Client: What is the target?

Consultant: A RelE/ParE family toxin from a type II toxin-antitoxin system of Pseudomonadota, possibly just one domain.

Client: Here is its sequence: MKVVVHPAAADDLNNAADFYTSQASKQLGLALITEFENAALLLAENPELSTLWRAGTRRFILRRFPFNIVYCLFPDHIFVIAVAHQRRRPGYWRRRQ

And our starting 81-residue minibinder: QLKEYNLFGFDYQFPEDDPIGMAMVKAAQDIAKESGNEEYPKSEEFKEKFEDLMMDVDELTDDPDEAYELLKEKLLELVNQ

Folding the sequences together gives this model.
């Protein structure tokens, strides 16, 4: 199944990776990106792996980083709408749907 | 710029340029003060319900003043359970 990433979700990911790169190391920033990519592949193979959350969204929790992948499931693709830090107010991505 | 707020014993990040989010912070702080519950952390179950209420209000309105009033009303009901 194809994975489509909303531009704002791509910004979320890049901002988080930049944070870890600046505060720790380039290796840690790349590790976040790699974990996102591996999670996206897993979701593409198992689109209903995460349960429905709200308003047609699903939430996948990253293993090593305090971030969630927020996505919508369509018949032919997954639409990633946020890479959200677990402390961000819930629903800030609402208008990305 | 994200600022951290402790609401009902849990830490949340809100950008200062998020009027809906700031209205929610104010509503939560006001209810905690009015109900005399400022000093105690809530349960994980309460946290989940509080987060659901924030999402409910965000879905119902784009007006920060309405978001404040709606969340305050819903939180008052929740803390009185």
């Amino acid at each position: 199944m194809k994975v489509v990433v909303h531009p704002a979700a791509a910004d979320d990911l890049n901002n988080a990776a930049d944070f870890y790169t600046s505060q720790a190391s380039k290796q840690l920033g790349l590790a976040l990106i790699t974990e996102f990519e591996n999670a996206a592949l897993l979701l593409a193979e198992n689109p209903e792996l995460s349960t429905l959350w709200r308003a047609g969204t699903r939430r996948f929790i990253l293993r090593r980083f305090p971030f969630n992948i927020v996505y919508c499931l369509f018949p032919d693709h997954i639409f990633v709408i946020a890479v959200a830090h677990q402390r961000r107010r819930p629903g800030y991505w609402r208008r990305r749907q | 710029q994200l600022k951290e707020y402790n609401l009902f014993g849990f830490d949340y990040q809100f950008p200062e340029d998020d009027p809906i989010g700031m209205a929610m912070v104010k509503a939560a702080q006001d209810i905690a003060k009015e109900s005399g519950n400022e000093e105690y952390p809530k349960s994980e179950e309460f946290k989940e319900k509080f987060e659901d209420l924030m999402m409910d209000v965000d879905e119902l309105t784009d007006d920060p003043d309405e978001a404040y009033e709606l969340l305050k009303e819903k939180l008052l009901e929740l803390v009185n359970q």

Where is the site?

Consultant: It spans the target's Trp53 to Ala55, Arg59, and His85 to Arg94, mostly loops and rich in arginine. All structures here are computed, and every verdict on binding comes from assessing those models rather than from measurement.

Client: The binder's Met24, in helix 1, grazes target Arg89. If Met24Phe were built, would it beat the starting design?

Consultant: Most likely, by the prediction, so it becomes the working design. Phe24 packs against Arg89, as does binder Ile20, although Gln13 loses a backbone hydrogen bond there. A flat ring probably supports arginine's long side chain well.

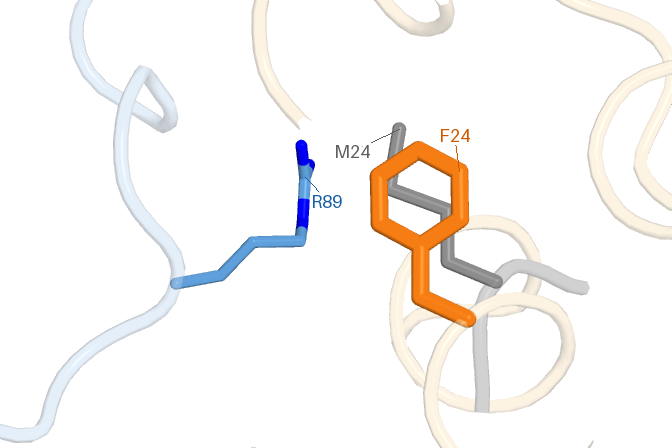
Met24Phe beside target Arg89, with the old side chain gray, the new one orange and target residues blue. Only one of the repeated predictions is pictured each time, with dashes for its possible hydrogen bonds; the text counts only contacts that most of the models share.

Client: Leu2, in strand 1, rests against target Arg88. Does Leu2Met weaken predicted binding?

Consultant: Yes, it does. Met2 still reaches Arg88, but binder Tyr12 and Phe14 lose their packing on target Arg87 and Arg88, suggesting a subtle shift of the strands.

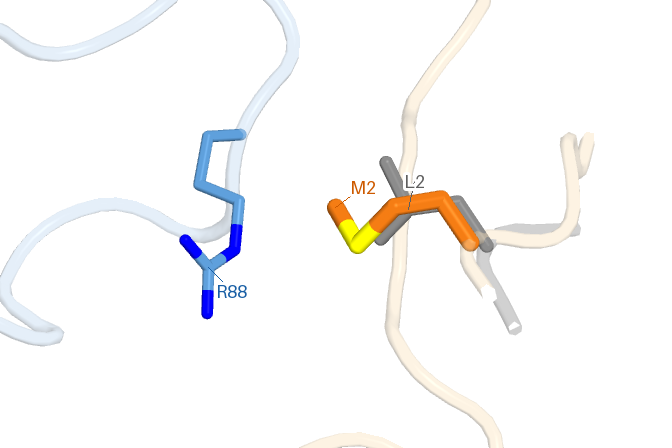
Leu2Met beside target Arg88.

Client: Would you expect Leu2Met/Leu7Ile/Asp17Asn to help? Leu2 meets target Arg88, while Leu7 in strand 1 and Asp17 in a loop have no stable target contact.

Consultant: No, it should hinder engagement greatly, and no reliable complex emerges. The contacts don't explain why this does so much worse than Leu2Met alone.

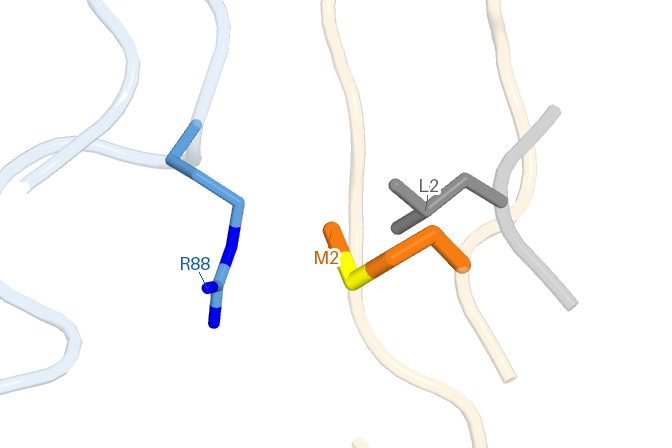
Leu2Met, one mutation of this mutant, with target Arg88.

Client: Asp11, in strand 2, forms a salt bridge with target Arg87, and Asp17 has no steady partner. True or false: Asp11Asn/Asp17Asn is predicted to bind more weakly.

Consultant: False; predicted binding barely shifts, and the working design stays. Asn11 only brushes Arg87 and Asn17 remains unengaged, so that salt bridge seems dispensable.

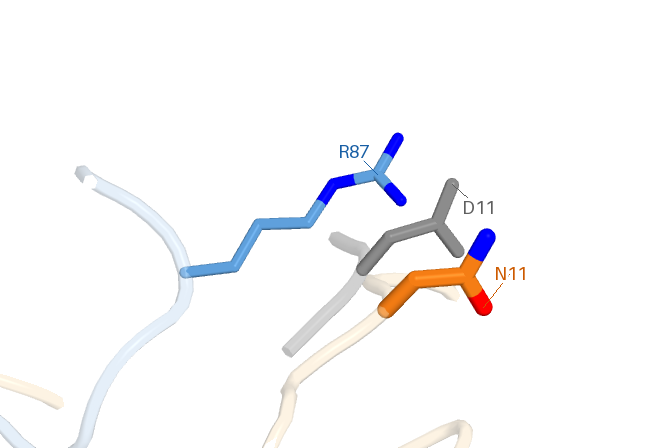
Asp11Asn with target Arg87.

Client: In helix 3, Lys47 has no steady contact and Glu51 lies against target Pro90. Would Lys47Phe/Glu51Met outdo the working design?

Consultant: Most likely, yes, in the models, and both carry forward. Phe47 packs on target Arg87, Met51 covers Pro90, and binder Gln13 regains its backbone bond to target Arg89. Nonpolar side chains plausibly suit proline and arginine's hydrocarbon stem, though neither mutation can be credited separately.

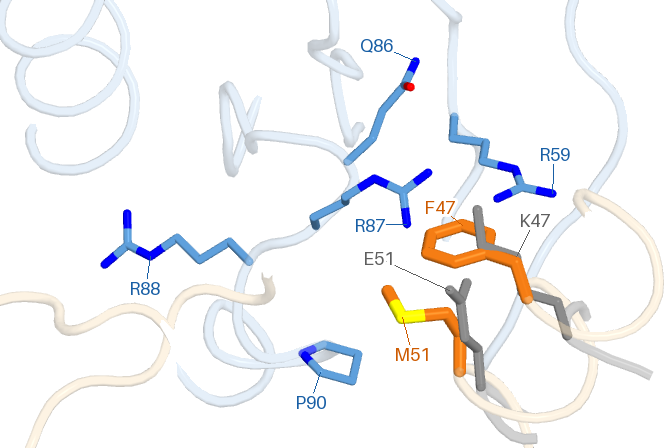
Lys47Phe/Glu51Met with target Arg59, Gln86, Arg87, Arg88 and Pro90.

Client: The loop residue Asp18 pairs with target Arg89, and Met55 in helix 3 touches target Trp53, Arg54, Pro90 and Gly91. Does Asp18Glu/Met55Ala weaken modelled binding?

Consultant: Yes, severely, leaving no dependable pose. Alanine probably cannot fill methionine's space between two target loops, but the longer acid may also contribute.

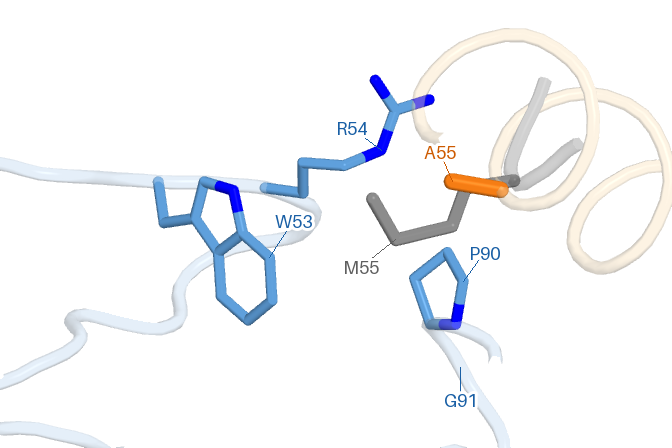
Met55Ala with target Trp53, Arg54, Pro90 and Gly91.

Client: Asp11 now just grazes target Arg87, while Glu48 and Asp56 in helix 3 form salt bridges with target Arg59 and Arg54. Should Asp11Asn/Glu48Gln/Asp56His help?

Consultant: No, it is expected to hurt badly, and the binder's placement becomes uncertain. Removing three negative charges facing a positive surface is a plausible cause.

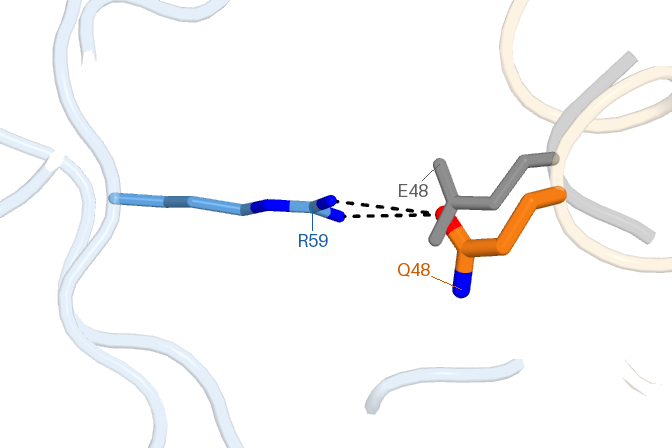
Glu48Gln with target Arg59.

Client: Leu2 contacts target Arg88, and Phe14 in strand 2 contacts target Arg89 and Pro90. True or false: Leu2Gln/Phe14Glu lowers predicted affinity.

Consultant: True, by a wide margin, with no trustworthy pose. Two hydrophobic side chains turn polar, possibly undermining both the interface and the binder's own packing.

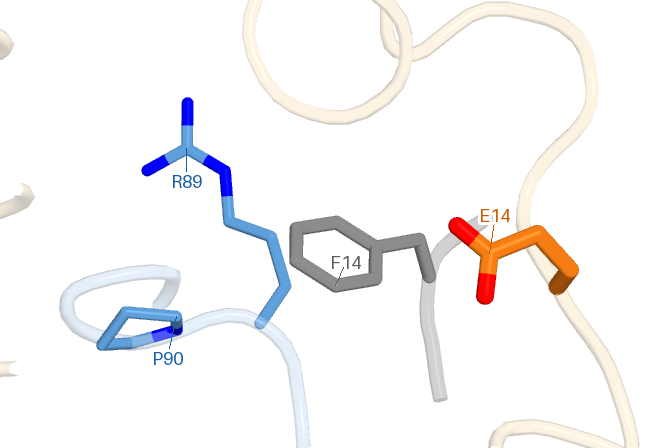
Phe14Glu, overlaid on the earlier pose, with target Arg89 and Pro90.

Client: Met55 spans the two target loops, and Glu59 in helix 3 pairs with target Arg54. Would Met55Ile/Glu59Asp beat the working design?

Consultant: Probably not; it is predicted to fall far short and finds no convincing pose. Branched isoleucine may fit poorly where flexible methionine lies, and aspartate has less reach.

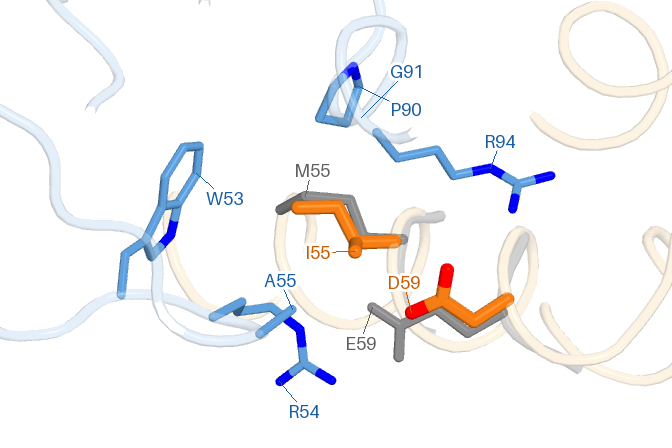
Met55Ile/Glu59Asp with target Trp53, Arg54, Ala55, Pro90, Gly91 and Arg94.

Client: Asp11 has only that glancing contact with target Arg87. Does Asp11Glu weaken computed binding?

Consultant: Yes, greatly. Glu11 still only skims Arg87, while binder Tyr12, Phe14 and Pro15 lose packing on target Arg87, Pro90 and Arg89, respectively. The charge is unchanged, so the extra length may unsettle the strand.

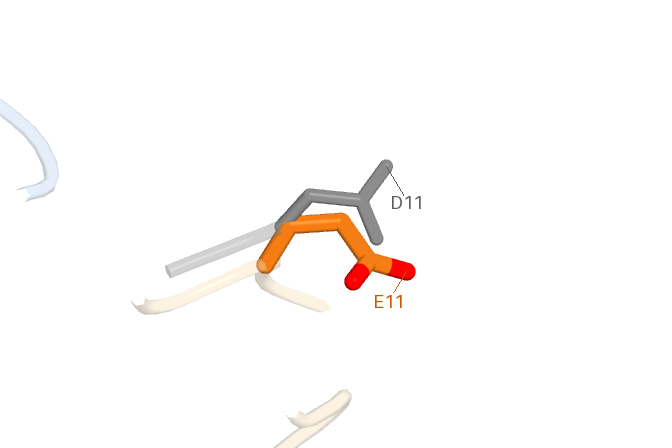
Asp11Glu, with no target residue near enough to draw.

Client: Would you expect Met55Val/Asp62Glu to help? Met55 has its contacts on both loops, and Asp62, just past helix 3, forms a salt bridge with target Arg94.

Consultant: No, it should hinder engagement heavily; the models settle on no pose. Replacing Met55 again looks costly, although it never changes alone.

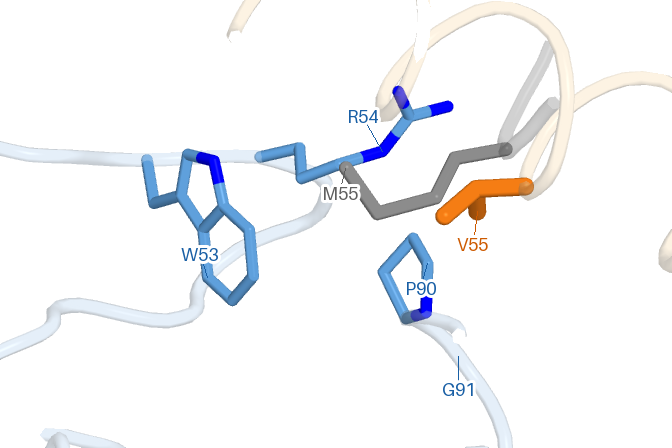
Met55Val with target Trp53, Arg54, Pro90 and Gly91.

Client: Back to Asp11, at the edge of target Arg87. True or false: Asp11Leu is predicted to bind more weakly.

Consultant: True, much more weakly, without a credible complex. Its target contacts hardly explain this. Given the glutamate and asparagine results, the binder's local structure may need a short polar residue here.

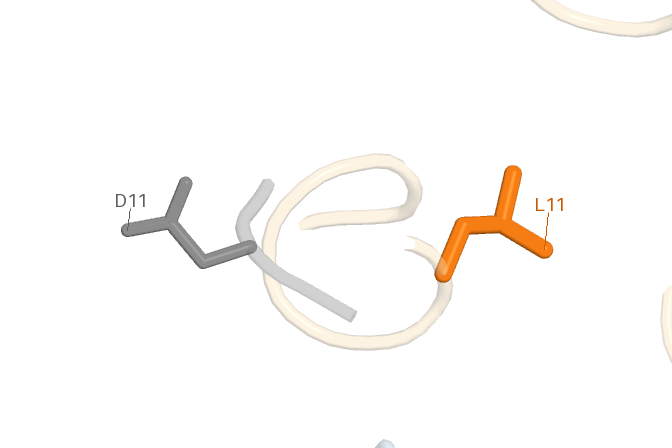
Asp11Leu, overlaid on the earlier pose, with no target residue near enough to draw.

Client: Glu48 pairs with target Arg59, and Asp58 in helix 3 with target Arg89 and Arg94. Would Glu48His/Asp58Glu bind better?

Consultant: Probably not; the prediction is far worse and the pose unreliable. One acid disappears and another lengthens, so either could spoil the pairing with the arginines.

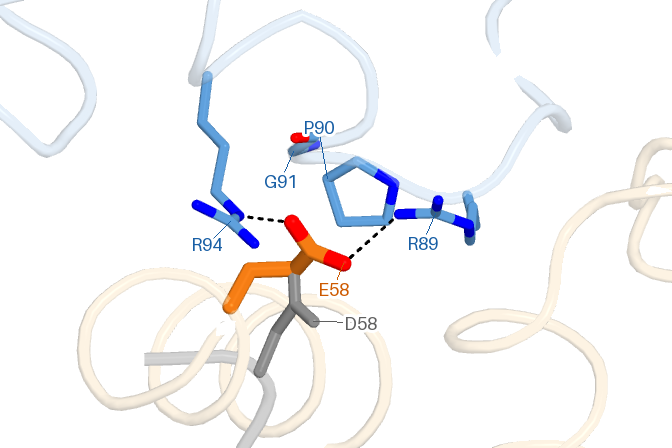
Asp58Glu with target Arg89, Pro90, Gly91 and Arg94.

Client: Phe47 lies on target Arg87, and Glu59 pairs with target Arg54. Does Phe47Met/Glu59Arg weaken predicted binding?

Consultant: Yes, sharply. Met47 makes no lasting contact, and the binder's new Arg59 touches target Ala55, with the salt bridge gone. Losing the ring and adding positive charge near arginines probably both count.

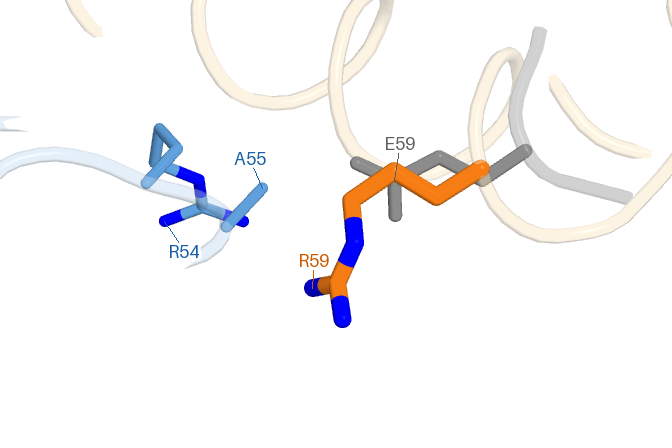
Glu59Arg with target Arg54 and Ala55.

Client: Pro15, in strand 2, sits against target Arg89. Would you expect Pro15Asp to help?

Consultant: Yes, it should help, and it joins the working design. Asp15 only grazes target Arg88, but binder Ile20 and Phe24 pack on target Arg89 and Gln13 reaches target His85, while a few other contacts lapse. A freer backbone or added negative charge may be responsible.

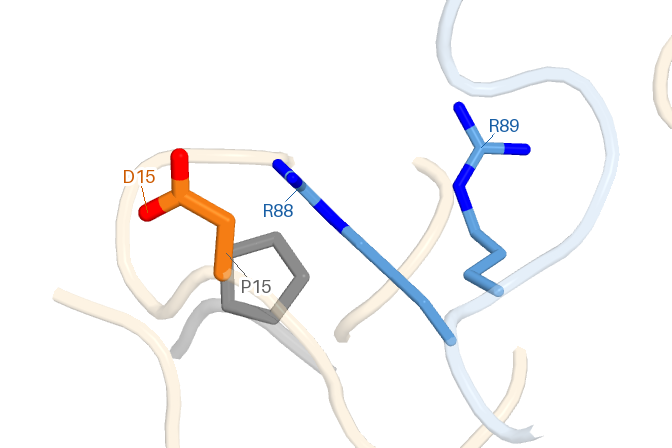
Pro15Asp with target Arg88 and Arg89.

Client: Leu2 packs against target Arg88, Asp11 brushes target Arg87, and Pro41 in helix 2 has no steady contact. True or false: Leu2Met/Asp11Asn/Pro41Leu weakens modelled binding.

Consultant: False, it is predicted to bind more strongly, and all three are kept. Their own contacts hardly change, but binder Tyr12 gains packing and a hydrogen bond with Arg87. Leu2Met hurt on its own earlier, so context seems to matter, and the cause here is unresolved.

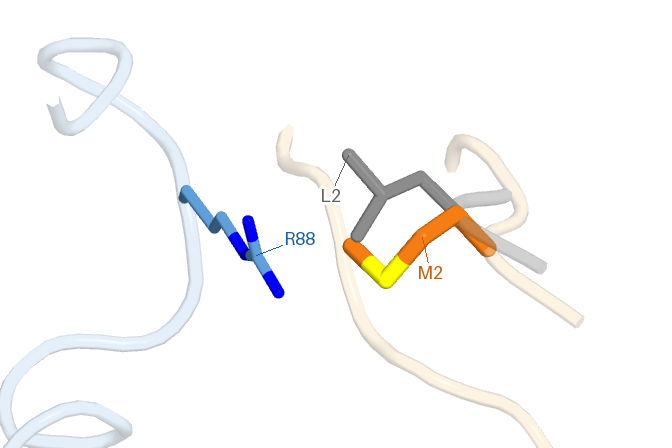
Leu2Met, from this triple mutant, with target Arg88.

Client: Phe10, in strand 2, packs against target Arg87, while Glu73 in helix 4 has no stable contact. Would Phe10Glu/Glu73Lys beat the working design?

Consultant: Most likely, according to the models, so both are adopted. Glu10 keeps the packing and adds a salt bridge to Arg87, while Lys73 stays unengaged. That charge pair is the likelier explanation, though it isn't tested alone.

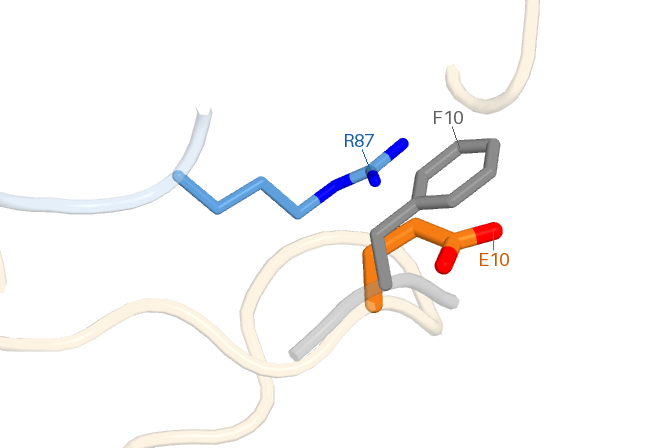
Phe10Glu with target Arg87.

Client: Tyr12 in strand 2 and Phe47 both lie against target Arg87, and Glu59 pairs with target Arg54. Does Tyr12Thr/Phe47Asn/Glu59Asp weaken predicted binding?

Consultant: Yes, drastically. Thr12 merely skims target Arg87 to Arg89, Asn47 loses contact, and Asp59 switches to target Arg94. Stripping two rings from Arg87 probably accounts for part of the loss.

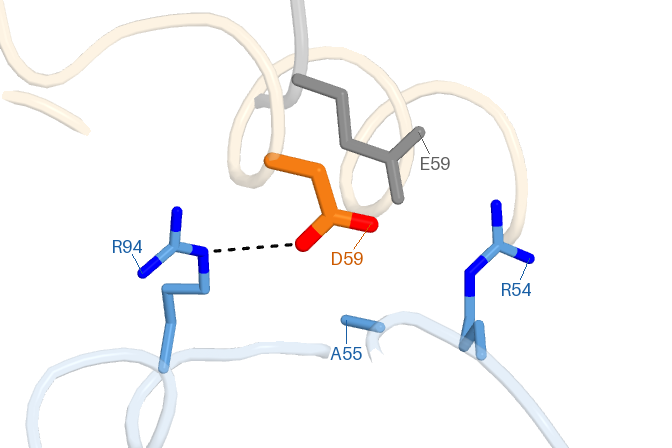
Glu59Asp with target Arg54, Ala55 and Arg94.

Client: Which design is best overall?

Consultant: The one combining Leu2Met/Phe10Glu/Asp11Asn/Pro15Asp/Met24Phe/Pro41Leu/Lys47Phe/Glu51Met/Glu73Lys. It is predicted to bind far better than the start, with a confidently modelled interface.

Its sequence is: QMKEYNLFGENYQFDEDDPIGMAFVKAAQDIAKESGNEEYLKSEEFFEKFMDLMMDVDELTDDPDEAYELLKKKLLELVNQ

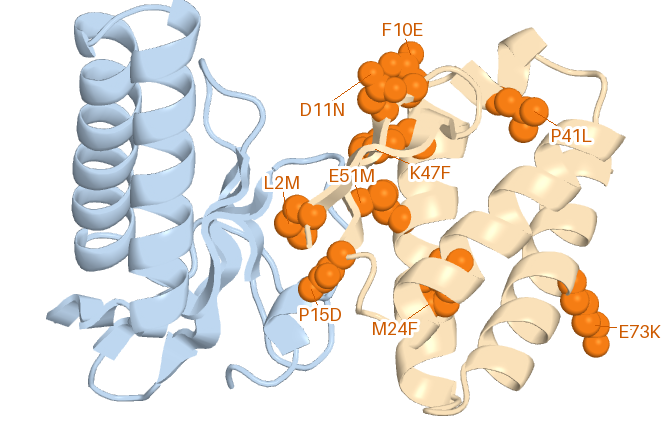
The final complex, with the target pale blue, the binder pale orange and side chains that differ from the start as orange spheres.

Client: So what does this target want from a binder?

Consultant: The predictions favor arginines met by both rings and acids. Binder Tyr12, Phe47 and Glu10 surround target Arg87, while Phe14, Phe24, Asp18 and Asp58 meet target Arg89. Binder Gln13 hydrogen-bonds to both through the backbone.

In helix 3, they favor methionines at 51, 54 and especially 55 over target Pro90, with Asp52, Asp56 and Glu59 facing target Arg54, and Glu48 facing target Arg59.

They disfavor glutamate or leucine at binder position 11. Judging from combined mutations, they also argue against shortening or branching residue 55, removing the rings at 12, 14 or 47, and neutralizing, reversing or resizing the acids on helix 3 that pair with target arginines.